Target, a bacterial muconolactone isomerase domain-containing protein: MHFMVINRTRPDLTAAQYQELGKLAEAFYTAPPAGIRLHSDWAAADGSGTYAILEAESLDLLEQVQTPFRPFVAMENIQVRPLSGWRK

Starting antibody Fv: VH: QVQLVQSGAEVKKPGSSVKVSCKASGYTSTNLIISWVRQAPGQGLEYLGIIDTAEDIINYNEKFKGRVTITADKSTSTAYMELSSLRSEDTAVYYCARGFHFFPGLPTLLVVWGQGTMVTVSS VL: DVVMTQSPLSLPVTLGQPASISCRSSQSLLDSNGNTNLYWFQQRPGQSPRRLIYKVSNQSSGVPDRFSGSGSGTDFTLKISRVEAEDVGVYYCMQGLELSLTFGQGTKLEIK

Binder residues carry H: or L: for the heavy or light chain, and target residues have no prefix. Numbering runs sequentially along each chain rather than following an antibody scheme.

The site spans a helix from Y18 to T30, a loop at A31 and P32, and strand residues including R37, L38, H39 and D41. At the start, CDR-H3 lays H:F100, H:F102 and H:F103 against the helix, CDR-H1 meets the strand, and L:R51 forms a salt bridge with E26. All structures and binding changes here are model predictions, not measurements.

## Mutant 1

H:F102L, in CDR-H3, is favored by the calculation and becomes the working design. Leucine keeps the phenylalanine's contacts with A25, E26 and Y29 and adds G22. Glycine and alanine leave a shallow hollow on a helix, which a flexible aliphatic side chain may fit better than a flat ring.

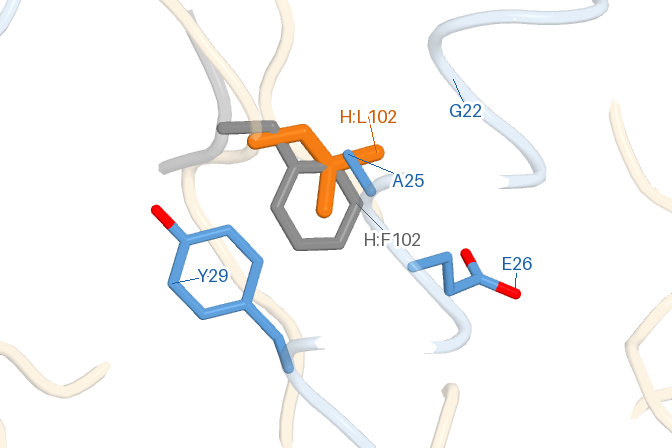
H:F102L beside G22, A25, E26 and Y29, with the old side chain gray, the new one orange and target residues blue. Each close-up shows one of several predicted models, with close polar atoms joined by dashes; the text follows the consensus of the predictions, so the two can differ.

## Mutant 2

H:N31S, H:F103N, H:V111L and L:S61T together are strongly disfavored. The model cannot place this mutant reliably, so its contacts are unknown. Replacing the H:F103 ring that rests on L21 with a small polar amide is a plausible cost, but no swap is isolated.

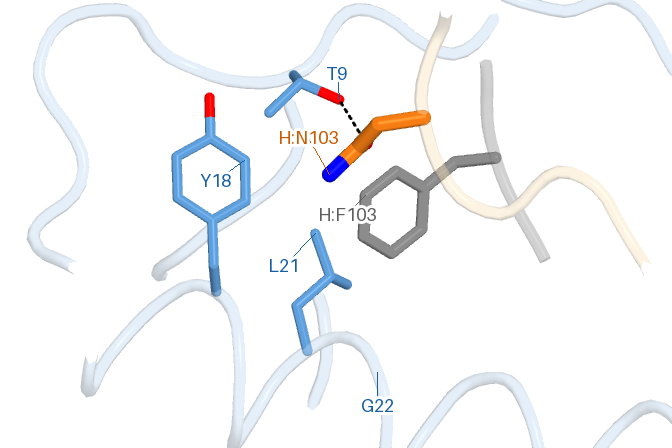
H:F103N with T9, Y18, L21 and G22.

## Mutant 3

H:G26T, in CDR-H1, is predicted to stabilize the complex and is kept. Neither residue touches the target steadily. Next door, H:Y27 trades packing against L38 for a backbone-to-backbone hydrogen bond with it, and H:S29 gains contact with Y29. Threonine is less flexible than glycine and may act by shaping the loop.

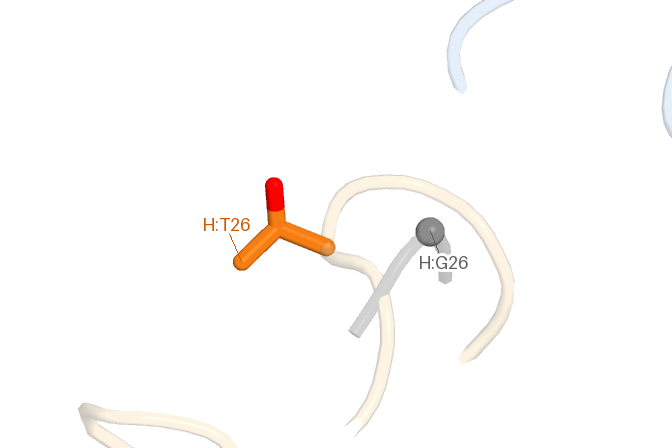
H:G26T, with no target residue near enough to draw.

## Mutant 4

H:Y27A with H:T108S leaves predicted binding about level, and the working design stands. Alanine gives up the tyrosine's contacts with R37 and H39 but retains the backbone bond to L38. New hydrogen bonds join H:S108 to E26 and H:N31 to D41. Either these offset the loss or the ring contributes little.

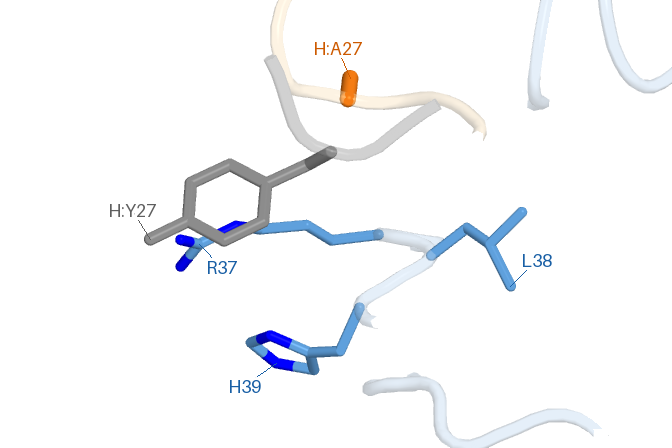
H:Y27A with R37, L38 and H39.

## Mutant 5

H:L102I is less likely to bind, by the model, so leucine stays. Isoleucine still meets G22, A25 and Y29 but misses E26, and H:P104 leaves T50. Branching closer to the backbone probably changes the fit, even at equal size.

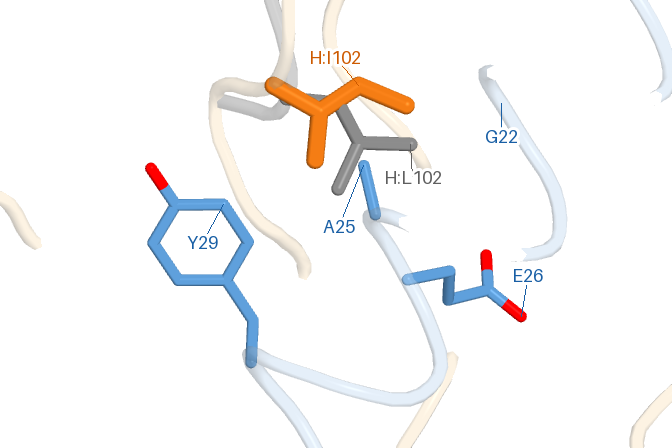
H:L102I with G22, A25, E26 and Y29.

## Mutant 6

H:Y27Q, H:S29K, H:L102F and H:V111Q are predicted to destabilize the complex greatly and are dropped. The binder shifts on the target, position 27 loses its backbone bond to L38, position 102 loses G22, and H:F100 leaves T30. New hydrogen bonds, from H:K29 to H39 through their backbones and from H:Q111 to E26, evidently do not compensate.

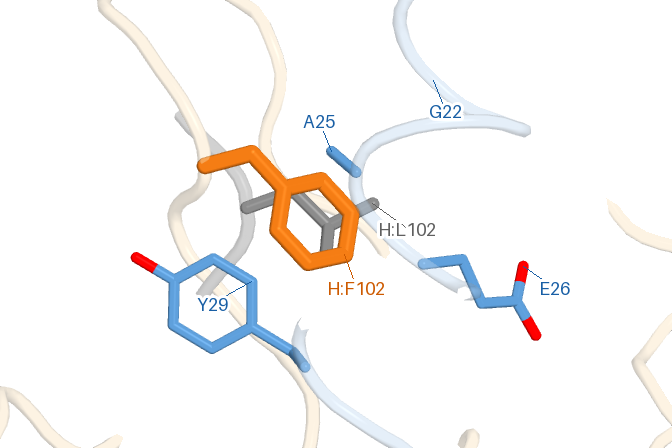
H:L102F against G22, A25, E26 and Y29.

## Mutant 7

H:T28N with L:N58H is disfavored and set aside. H:T28 rests against P32, whereas asparagine only grazes H39 and S40. Its neighbors also lose their hydrogen bonds to L38 and D41 and their contact with Y29. In CDR-L2, histidine touches Q19 but lacks the asparagine's hydrogen bond there and its contact with K23. Either swap could be responsible.

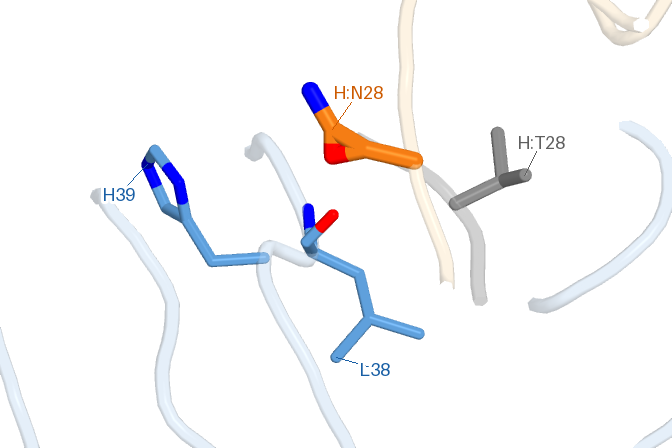
H:T28N near L38 and H39, with the old binder overlaid on the new pose.

## Mutant 8

H:T108S alone makes no appreciable difference to the calculation and is not adopted. Serine hydrogen-bonds to E26, which threonine only brushes. Such a bond may gain little because it replaces bonds to water. Read alongside mutant 4, this suggests that the H:Y27 ring is dispensable.

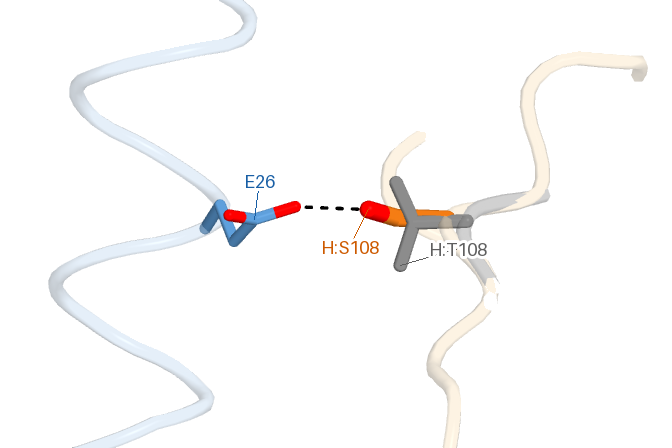
H:T108S beside E26.

## Mutant 9

H:L102Y is much less likely to bind, by the model, and is discarded. Tyrosine touches A25 and Y29 but loses G22 and E26. H:P104 also leaves T50, and CDR-H1 loses its L38 backbone bond and the H:S29 contact with Y29. The bulky ring seems to disturb the seating of both loops.

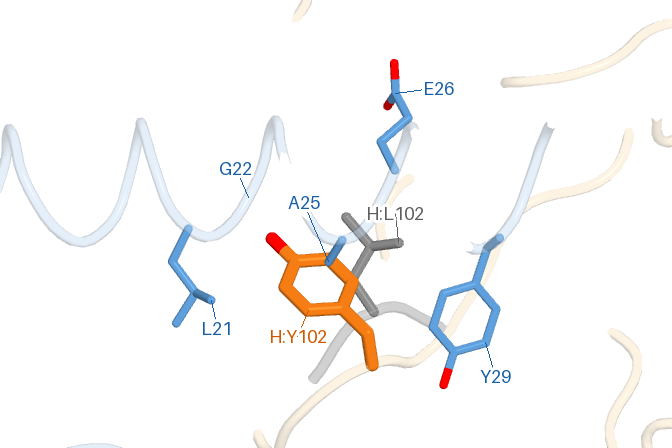
H:L102Y with L21, G22, A25, E26 and Y29.

## Mutant 10

The reversion H:L102F is strongly disfavored, and leucine remains. Contact with G22 goes, as do the L38 backbone bond and the H:S29 contact with Y29, although L:S61 gains a hydrogen bond to E26. Since phenylalanine fares poorly too, the trouble with tyrosine is probably the ring more than the hydroxyl.

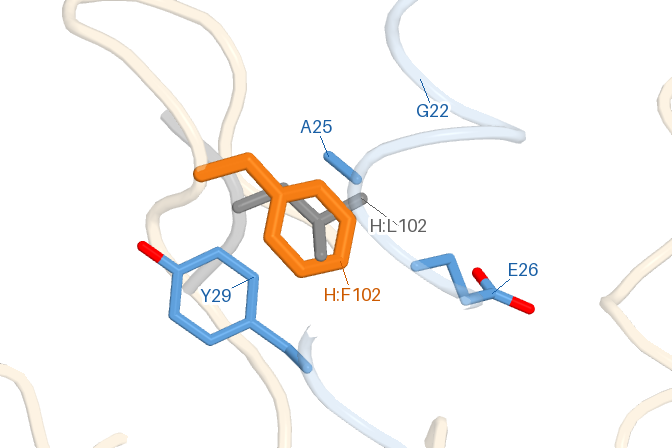
H:L102F with G22, A25, E26 and Y29.

## Mutant 11

H:Y27F, H:S29Y, H:V111L and L:Y54H are predicted to destabilize the complex and are not kept. H:Y29 spreads over the target's Y29, L38, S40 and D41, and H:L111 reaches T30. However, H:F27 abandons the strand for P32, H:L102 loses G22, and H:F100 loses T30. The added bulk may make new contacts at the expense of better ones.

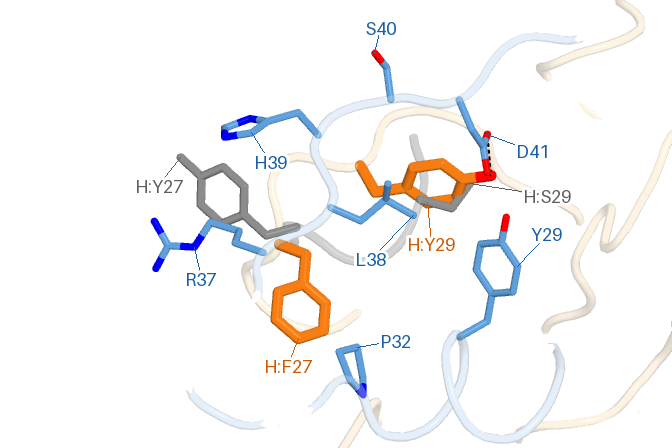
H:S29Y and H:Y27F with Y29, P32 and the stretch from R37 to D41.

## Mutant 12

The combination of H:T26G, H:Y27A, H:L106Y and L:Y54Q is more likely to bind, by the model, and becomes the working design. In CDR-H3, H:Y106 lies against G22, whereas leucine had no lasting contact. H:F103 adds Y18 and G22, and H:T108 hydrogen-bonds to E26, which framework residue L:Q54 only skims.

Positions 26 and 27 make no steady contact, so the L38 backbone bond is gone. Fuller coverage of the helix may outweigh that loss, though no single swap can take the credit.

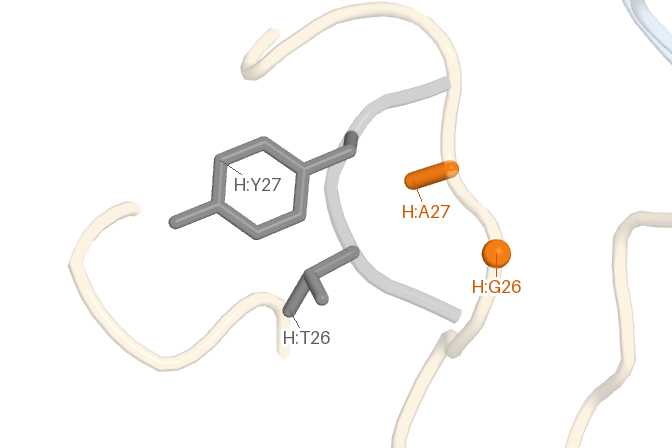
H:Y27A and H:T26G, with the old binder overlaid on the new pose and no target residue near enough to draw.

## Mutant 13

H:F100Y, H:F103I, L:Q54K and L:Q59L are heavily disfavored, leaving the working design unchanged. H:Y100 keeps Y29 and T30, and L:K54 gains a salt bridge with E26. But H:I103 holds only Y18, losing L21 and G22, and L:L59 loses a faint contact with K23. H:Y106 also leaves G22, and L:N58 loses its bond to the Q19 backbone. Poorer packing at this end of the helix is a likely cause.

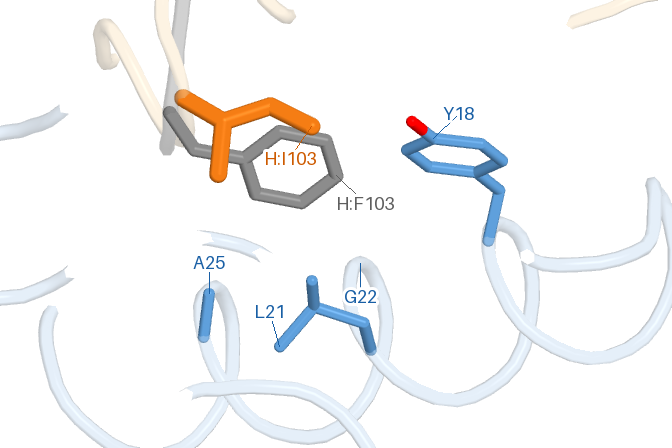
H:F103I with Y18, L21, G22 and A25.

## Mutant 14

H:F103R is predicted to destabilize the complex, so phenylalanine stays. Its ring covers Y18, L21 and G22, while arginine makes only glancing contact with Y18 and G22. H:Y106 again leaves G22, and H:T28 and L:N58 lose their bonds to the backbones of Y29 and Q19, respectively. A charged, flexible side chain appears ill suited to this largely nonpolar patch.

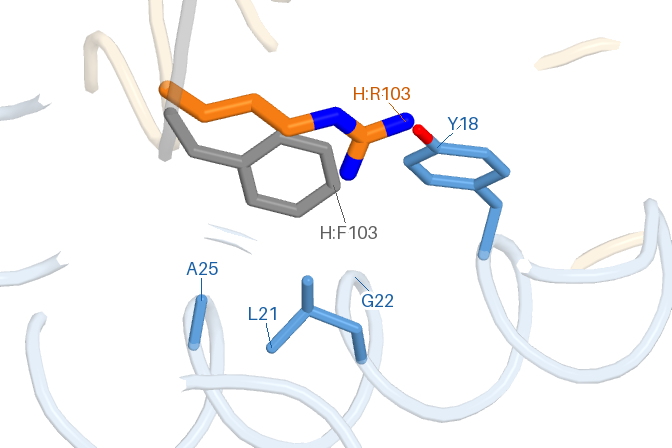
H:F103R with Y18, L21, G22 and A25.

## Mutant 15

H:P107I with H:T108S, both in CDR-H3, is favored by the calculation and is kept. Position 107 has no steady target contact before or after, and serine preserves the threonine's bond to E26. The gains appear in CDR-H1, where H:A27 meets R37 and restores the L38 backbone bond, and H:S29 returns to Y29. Removing proline may let the binder settle differently, but that swap is not tested alone, and the local contacts do not explain the result.

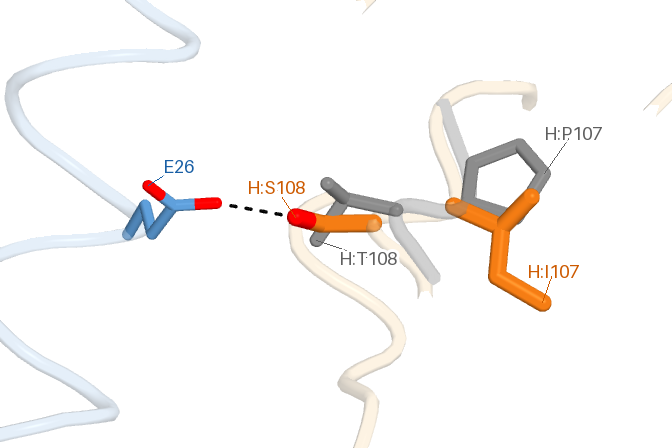
H:T108S and H:P107I with E26.

## What the target wants

Mutant 15 is the best design overall: VH: QVQLVQSGAEVKKPGSSVKVSCKASGATSTNLIISWVRQAPGQGLEYLGIIDTAEDIINYNEKFKGRVTITADKSTSTAYMELSSLRSEDTAVYYCARGFHLFPGYISLLVVWGQGTMVTVSS VL: DVVMTQSPLSLPVTLGQPASISCRSSQSLLDSNGNTNLYWFQQRPGQSPRRLIQKVSNQSSGVPDRFSGSGSGTDFTLKISRVEAEDVGVYYCMQGLELSLTFGQGTKLEIK

It differs from the start by H:Y27A, H:F102L, H:L106Y, H:P107I, H:T108S and L:Y54Q. The model places it confidently and finds it far more likely to bind than the starting Fv.

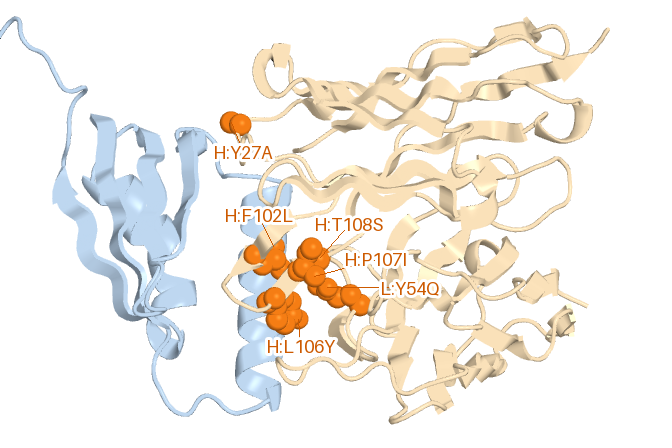
The final complex, with the target pale blue, the binder pale orange and side chains that differ from the start as orange spheres.

The predictions favor close hydrophobic coverage of the helix by CDR-H3. The clearest preferences are for H:L102, spanning G22, A25, E26 and Y29, and for the H:F103 ring over Y18, L21 and G22. H:F100, H:Y106 and H:V111 extend this surface, though their individual contributions are untested.

Around that core, the favored design offers polar partners: L:R51, L:Q54 and H:S108 for E26, and L:N58 and H:Y106 for Q19. Backbone hydrogen bonds tie H:V2 to T30 and H:A27 to L38, and small side chains suffice at heavy positions 27 to 29.

The predictions argue against aromatic rings or isoleucine at heavy position 102 and arginine at 103. Combined swaps also cast doubt on asparagine or isoleucine at heavy position 103, asparagine at 28 and bulky residues at 29. An extra hydrogen bond or salt bridge to E26 is not expected to make up for lost packing along the helix.